Scientist: The target is a MoaD/ThiS family protein from an Actinomycetes bacterium: MRILLFASLREIAGTDALESSAVSVGDLIEELTARLGPEFARILRAGAIVVNGSTAGPDQALSPDDEVGLLPPVSGGAGMRPSPRALFPHDASRKE

The starting nanobody, numbered sequentially along its chain, is: QVQLVETGGGLVQAGGSLRLSCAASGNISSAYHMGWYRQAPGKQRELVAAITSRGRTIYADSVQGRFTISRDNAKNAVYLQMNSLTPEDTAVYFCNAGYPDPRDPGGYIDYWGQGTQVTVSS

Here is the predicted structure of the unmutated complex.
């Protein structure tokens, strides 16, 4: 499945997407902690993991068709670029 | 407190093999992940291989197909089988374990071994 990275998580990883075969959100966190290190893991833990549009906890199972997003915490200055009313479908050609 | 001790390093000719072992003083069955990292002189420490609590393995691209990570919870150990070694594999290899942080849900505490030298001669 494809894992979408936002804001400071994207910057630390050096990419806006990763591939993973993780079987749960917890398994994904373990993988990314090993791959991307403690700074990434700390920011990820403070933020949110979104699966198919809903915030997910570590026990949630993942399947290859799931859409996964990793959102850093909004506090701390590296927020998403504000478009009014934000991230959901307005002009897809202008989204990050 | 967990202590990790690496063994099995040494000098080997290119094309050869080594098996690294990491003995843990704590119960590794509760670890989030176990892994091997390496650091060559003047380089940053990099992931070599990791294994999750579910037994799923992750490898750096540079070692995929040549190295195999495994864990044996009964022996409280993690292993790295290294085949087809090249001089670019020369580094200090560190064992790592990440455990749940009881004070911080979703967080972890890292433990590191002192490292074992692997030197691959051409």
């Amino acid at each position: 499945m494809r894992i979408l990275l936002f804001a400071s998580l994207r910057e630390i990883a050096g990419t806006d997407a990763l591939e993973s075969s993780a079987v749960s959100v917890g398994d994904l966190i373990e993988e990314l902690t090993a791959r991307l290190g403690p700074e990434f893991a700390r920011i990820l833990r403070a933020g949110a993991i979104v699966v198919n549009g809903s915030t997910a906890g570590p026990d949630q199972a993942l399947s290859p068709d799931d859409e996964v997003g990793l959102l850093p915490p909004v506090s701390g200055g590296a927020g998403m670029r504000p478009s009014p009313r934000a991230l959901f479908p307005h002009d897809a050609s202008r989204k990050e | 407190q967990v202590q990790l001790v690496e063994t099995g390093g040494g000098l080997v000719q290119a094309g050869g093999s080594l098996r690294l072992s990491c003995a843990a003083s704590g119960n590794i069955s509760s670890a989030y992940h176990m892994g091997w990292y390496r650091q060559a002189p003047g380089k940053q420490r990099e992931l070599v291989a990791a294994i999750t609590s579910r037994g799923r393995t992750i490898y750096a691209d540079s070692v995929q197909g040549r190295f195999t990570i495994s864990r044996d919870n009964a022996k409280n150990a993690v292993y790295l089988q290294m085949n087809s070694l090249t001089p670019e594999d020369t580094a200090v290899y560190f064992c790592n374990a990440g455990y749940p942080d009881p004070r911080d849900p979703g967080g972890y505490i890292d433990y590191w071994g002192q490292g074992t030298q692997v030197t691959v001669s051409s």

Colleague: All structures and binding outcomes here are predictions, with no measurements behind them.

Scientist: What do the binder mutations Y32W and T52P together do to affinity?

Colleague: They sharply lower predicted affinity. In the starting design, our template, Y32 in CDR1 and T52 in CDR2 rest against target E30, and T52 hydrogen-bonds to target D27. Proline cannot keep that side-chain bond, but the mutant has no reliable pose, and neither mutation can be blamed alone.

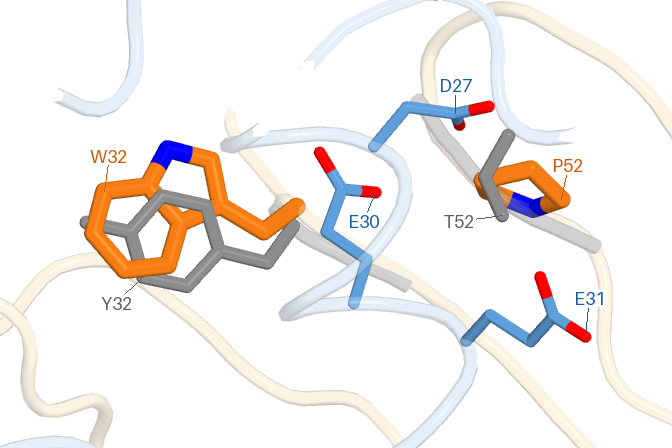
Y32W and T52P laid onto the template's pose, with old side chains gray, new ones orange, and target D27, E30 and E31 blue. Only one of the repeated predictions is pictured each time, with dashes for its possible hydrogen bonds; the text goes by what most predictions agree on, which may be fewer bonds.

Scientist: If A50G were built, would it beat the template?

Colleague: Probably not; it is predicted to fall short. A50 in CDR2 only grazes target A34, yet removing its methyl leaves the binder's placement uncertain. Glycine may make the backbone too flexible.

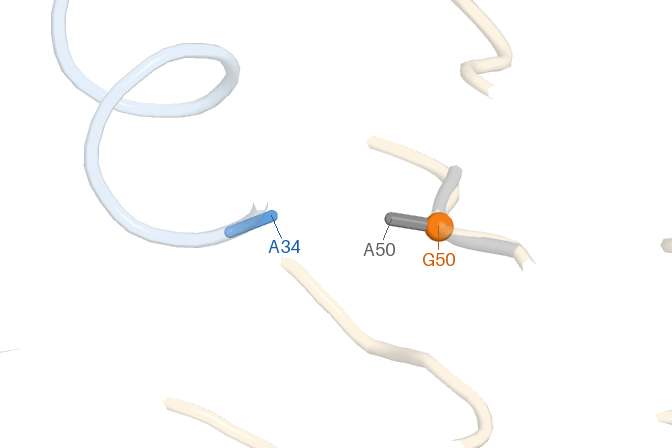
A50G laid onto the template's pose beside target A34.

Scientist: Could T52F weaken the interaction?

Colleague: Yes, weaker binding is expected. Phenylalanine lacks the hydroxyl that bonds to target D27, and its ring may fit poorly near target E30, though there is no dependable pose to confirm that.

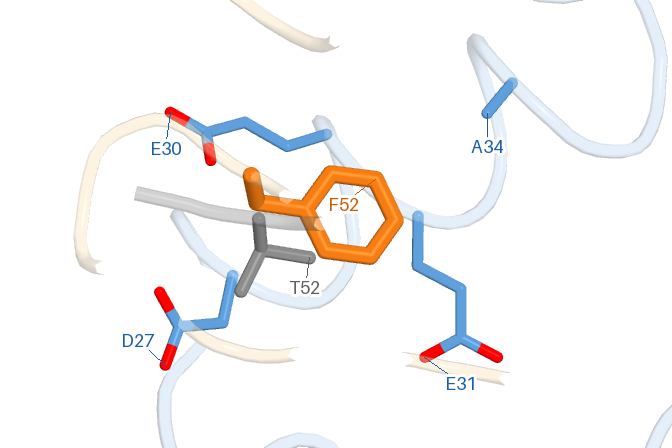
T52F near target D27, E30, E31 and A34.

Scientist: Could Y32H with I58Q give a tighter hold?

Colleague: No, the modelled hold is much looser. In the template, Y32 meets target E30, and I58 in CDR2 lies against target E31 and R35. The more polar replacements may pack less well, but the mutant's pose is uncertain and their effects cannot be separated.

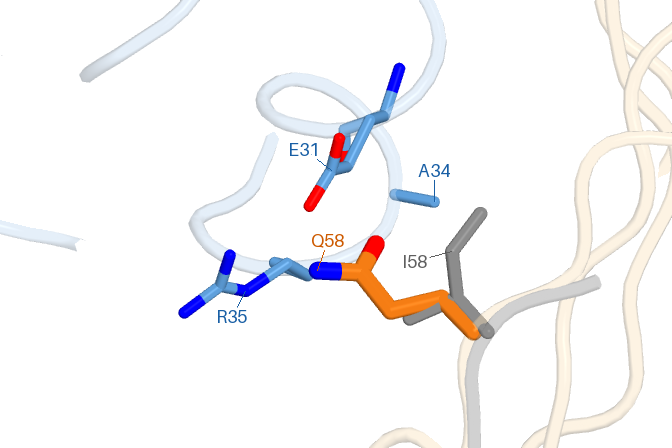
I58Q laid onto the template's pose near target E31, A34 and R35.

Scientist: Quick check on T52L: gain, loss, or wash?

Colleague: A predicted gain, and this becomes the template. Leucine gives up the bond to target D27 and lies against target E30 and E31, while binder R56 loses contact with target S21. Glutamates have carbon stems beneath their charged tips, which leucine may fit better than a rigid ring does.

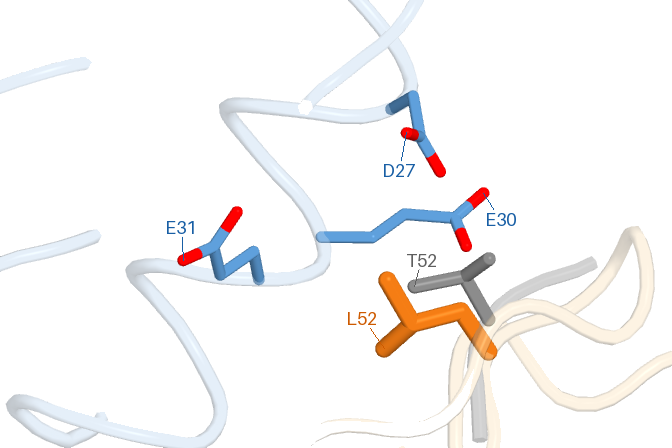
T52L beside target D27, E30 and E31.

Scientist: True or false: D110S strengthens binding.

Colleague: False; predicted binding is essentially unchanged, so the template stays. D110 in CDR3 has no consistent target contact, and serine merely brushes target R94 in a shifted pose.

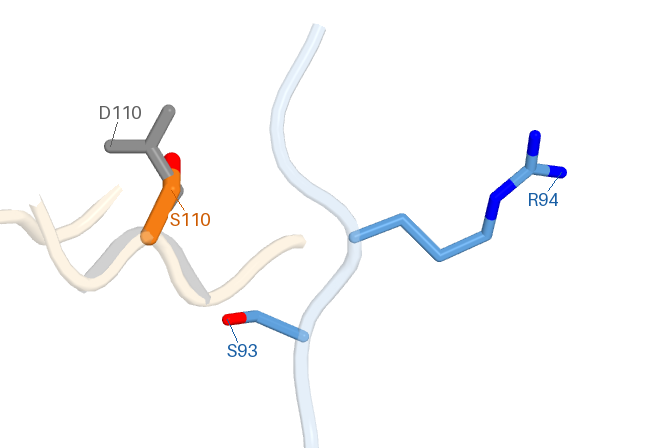
D110S near target S93 and R94, with the template laid onto the new pose.

Scientist: What does H33F with Y108V do to affinity?

Colleague: It raises predicted affinity, and both carry forward. In CDR1, H33 touches target A34, whereas F33 covers target T33 too. In CDR3, V108 keeps the tyrosine's contact with target T33 and adds target P38, which binder D110 now also meets. Nonpolar side chains plausibly suit this patch of methyl groups and a proline ring, but the credit cannot be divided.

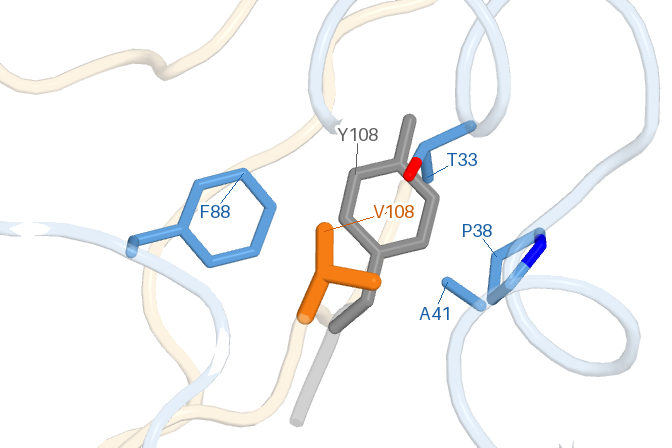
Y108V near target T33, P38, A41 and F88, with the previous template laid onto the new pose.

Scientist: Would an S30L mutant outperform the template?

Colleague: Probably not; they are predicted to be even, so it isn't kept. Neither serine nor leucine at this CDR1 position engages the target consistently.

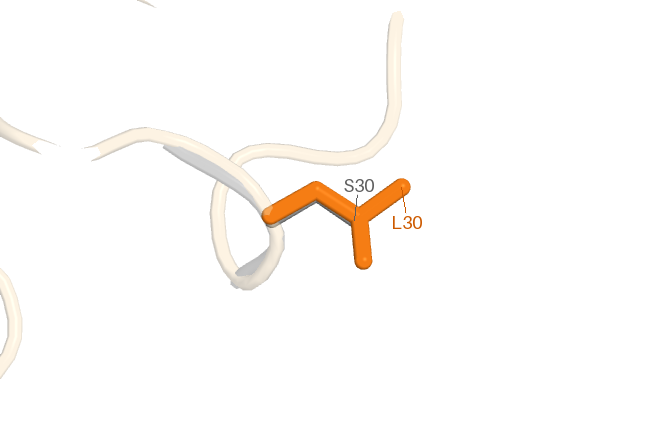
S30L, with the template laid onto the new pose and no target residue close enough to draw.

Scientist: Could D104S with P105G weaken the interaction?

Colleague: Yes, it is expected to be far weaker. Both CDR3 residues hold target R45, D104 by a salt bridge and P105 by a backbone hydrogen bond. Both links vanish and the pose shifts, bringing binder Y32 against that arginine. Lost charge and a floppier loop could each contribute.

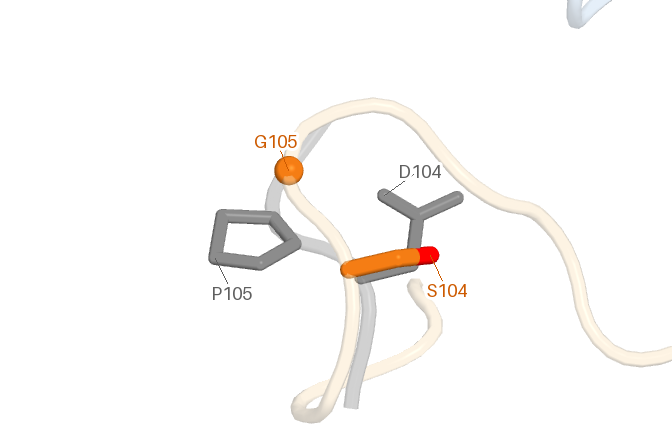
D104S and P105G, with the template laid onto the new pose and no target residue close enough to draw.

Scientist: Could L52Y tighten the hold?

Colleague: No, the computed hold is far looser. Leucine fits against target E30 and E31, whereas tyrosine yields no trustworthy pose. As with phenylalanine, an aromatic ring may be too bulky here.

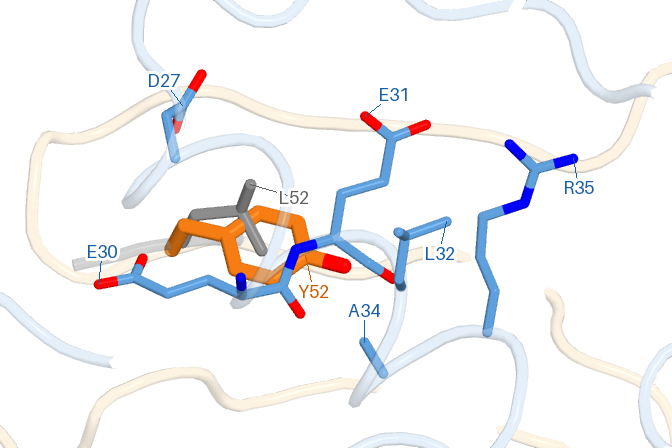
L52Y laid onto the template's pose among target D27, E30, E31, L32, A34 and R35.

Scientist: D110V: gain, loss, or wash?

Colleague: A predicted gain, making this the template. Both side chains touch target P38, but valine offers that nonpolar ring a hydrocarbon surface, probably avoiding the cost of partly burying a charge. The gain comes despite binder V108 losing contact with target T33.

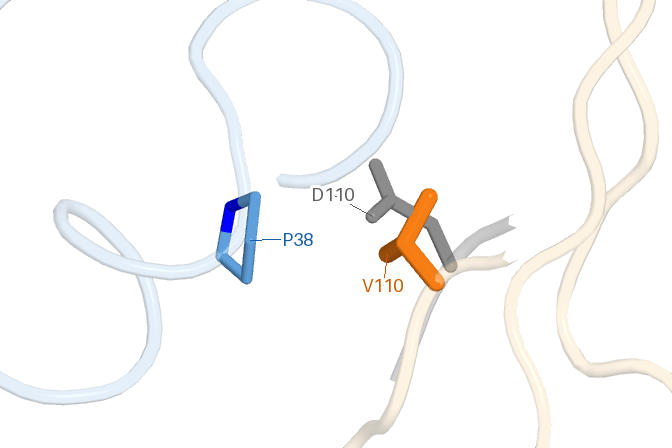
D110V beside target P38.

Scientist: True or false: Y32N with L52N strengthens binding.

Colleague: False; predicted binding gets much weaker. In the template, Y32 lies against target E30 and F88, and L52 against target E30 and E31. With two small polar replacements, no convincing pose emerges, and this pair alone cannot show which matters.

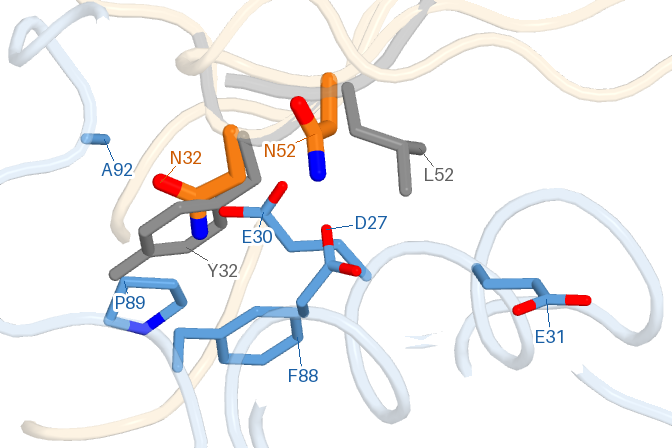
L52N and Y32N laid onto the template's pose near target D27, E30, E31, F88, P89 and A92.

Scientist: How does Y32N alone affect affinity?

Colleague: Modelled affinity holds steady, so Y32 stays. Asparagine keeps target E30 but loses target F88. As the pose shifts, binder V108 trades target P38 and F88 for T33, binder R56 touches target S21, and binder G106's backbone bonds to target R45. This points to L52N in the preceding loss, perhaps because that position prefers an aliphatic surface.

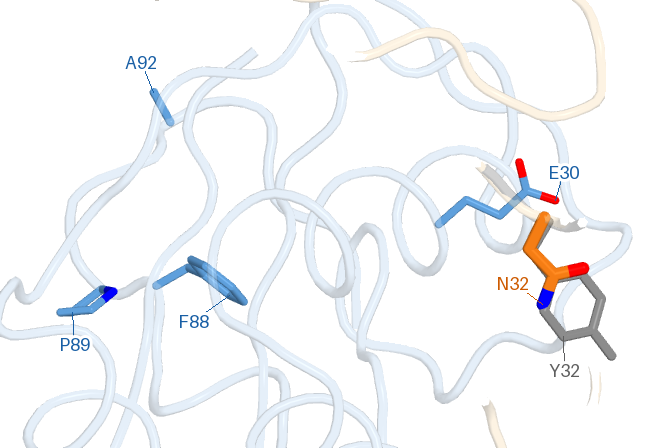
Y32N near target E30, F88, P89 and A92.

Scientist: If A50F were built, would it beat the template?

Colleague: Probably not; it is expected to fall far short. Phenylalanine presses on target A34, which alanine only skims, and binder V108 regains target T33. These added contacts don't explain the loss, though crowding is possible.

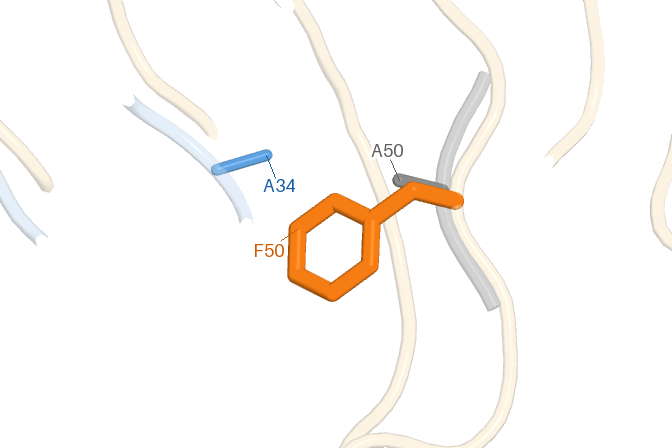
A50F beside target A34.

Scientist: Could S30R with R56D weaken the interaction?

Colleague: Yes, it is predicted to be far weaker. Binder position 30 loses only a glancing contact with target S93. Binder R56 forms salt bridges with target D27 and E31, hydrogen-bonds to target S21 and touches target A22, whereas aspartate puts a negative charge beside target D27. The shifted pose adds contacts from binder I58 to target R35 and binder G106 to target R45. Charge reversal is the likelier cause, although it isn't isolated.

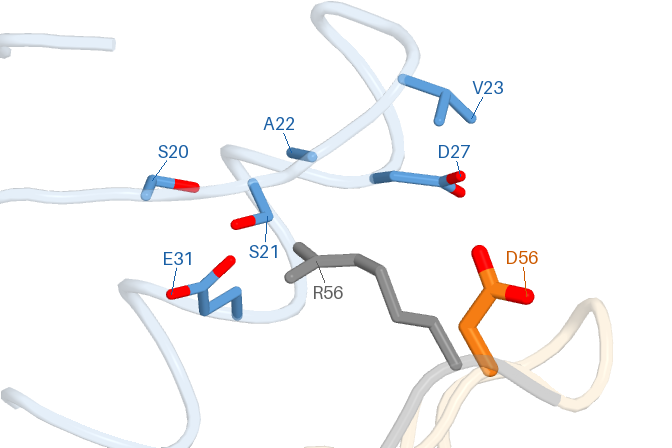
R56D near target S20, S21, A22, V23, D27 and E31.

Scientist: Could S30A give a firmer grip?

Colleague: No, the computed grip is similar, and the template stands. A faint contact with target S93 becomes one with target A92, and binder V108 slips off target P38.

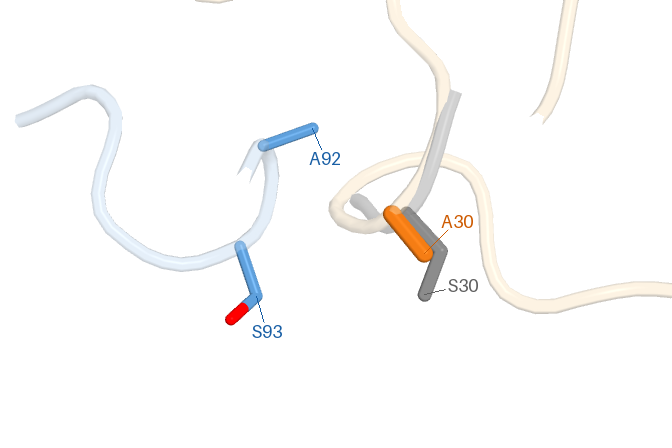
S30A near target A92 and S93.

Scientist: Is S29H a gain, a loss, or a wash?

Colleague: A predicted wash, so serine stays. In CDR1, histidine settles against target S93 and K95, where serine hardly reaches the former. Extra contact with this target loop seems to add little.

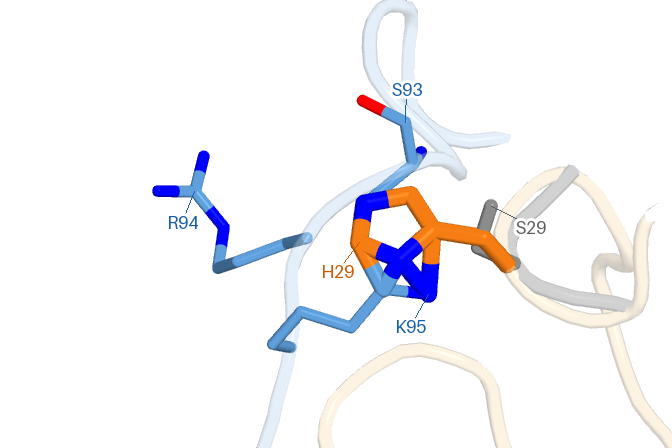
S29H near target S93, R94 and K95.

Scientist: True or false: L52Y with P105D strengthens binding.

Colleague: False; predicted binding drops heavily, with no reliable pose. The mutations replace the leucine against target E30 and E31 and the proline whose backbone bonds to target R45. L52Y is already very damaging alone, so P105D's effect is unclear.

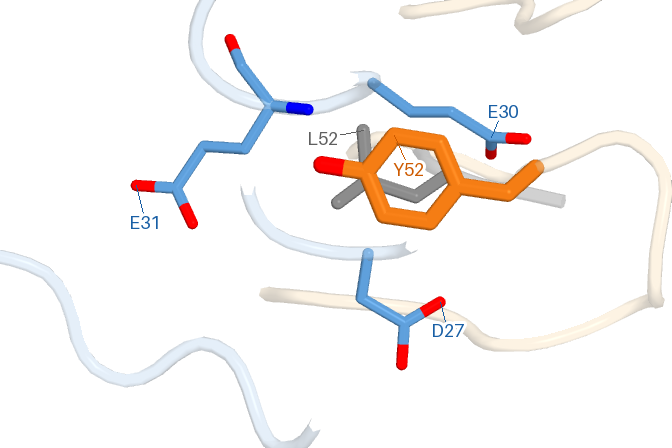
L52Y beside target D27, E30 and E31.

Scientist: What does S53A do to affinity?

Colleague: It greatly lowers predicted affinity. S53 in CDR2 hydrogen-bonds to target E30 through both backbone and side chain, and touches target A92. Alanine keeps only the backbone bond. Although binder I58 gains contact with target R35, that apparently cannot replace a hydroxyl paired with a carboxylate.

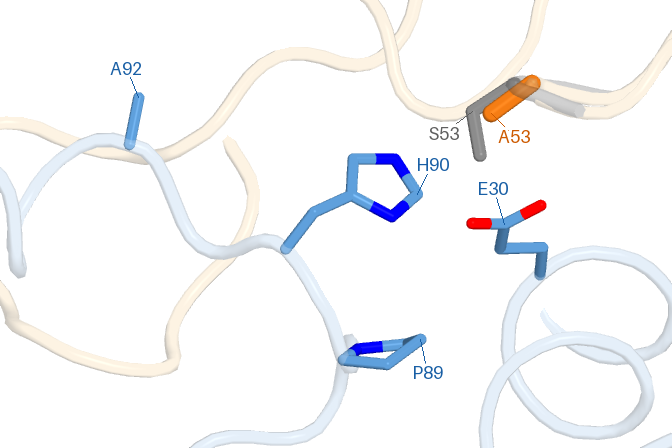
S53A near target E30, P89, H90 and A92.

Scientist: Which design comes out best overall?

Colleague: The one carrying H33F, T52L, Y108V and D110V. It is predicted to bind far better than the start, with a confidently modelled interface: QVQLVETGGGLVQAGGSLRLSCAASGNISSAYFMGWYRQAPGKQRELVAAILSRGRTIYADSVQGRFTISRDNAKNAVYLQMNSLTPEDTAVYFCNAGYPDPRDPGGVIVYWGQGTQVTVSS

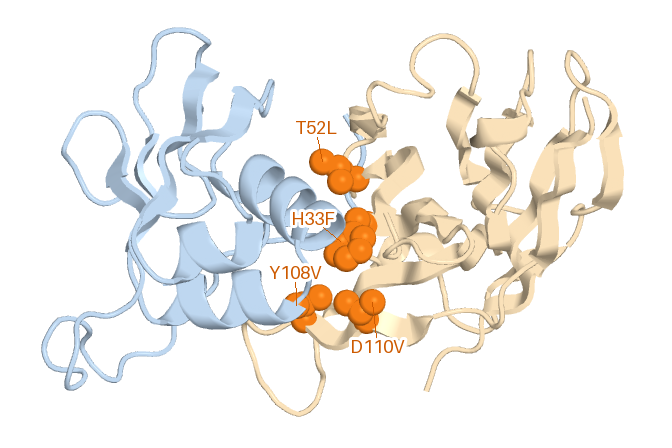
The final complex, with the target pale blue, the binder pale orange, and side chains that differ from the start as orange spheres.

Scientist: So what does this target want from a binder?

Colleague: The predictions favor polar anchors combined with nonpolar packing. Against the target's acidic D27, E30 and E31, they favor a hydroxyl at binder position 53, leucine at 52 and, judging from a paired mutation, a positive charge at 56. Binder D104 and P105 are best kept together to hold target R45.

Around target T33, A34, P38 and F88, they favor nonpolar side chains: binder F33 and V108 as a pair, plus V110. Binder Y37 bonds to target A34's backbone, and binder L47 and I58 meet target R35 and E31 respectively, though none of these three is varied alone. Binder positions 29, 30 and 32 tolerate the single mutations tried, without benefit.

The predictions argue against aromatic rings and probably asparagine at binder position 52, glycine or phenylalanine replacing A50, removing the S53 hydroxyl, and, most likely, placing a negative charge beside target D27.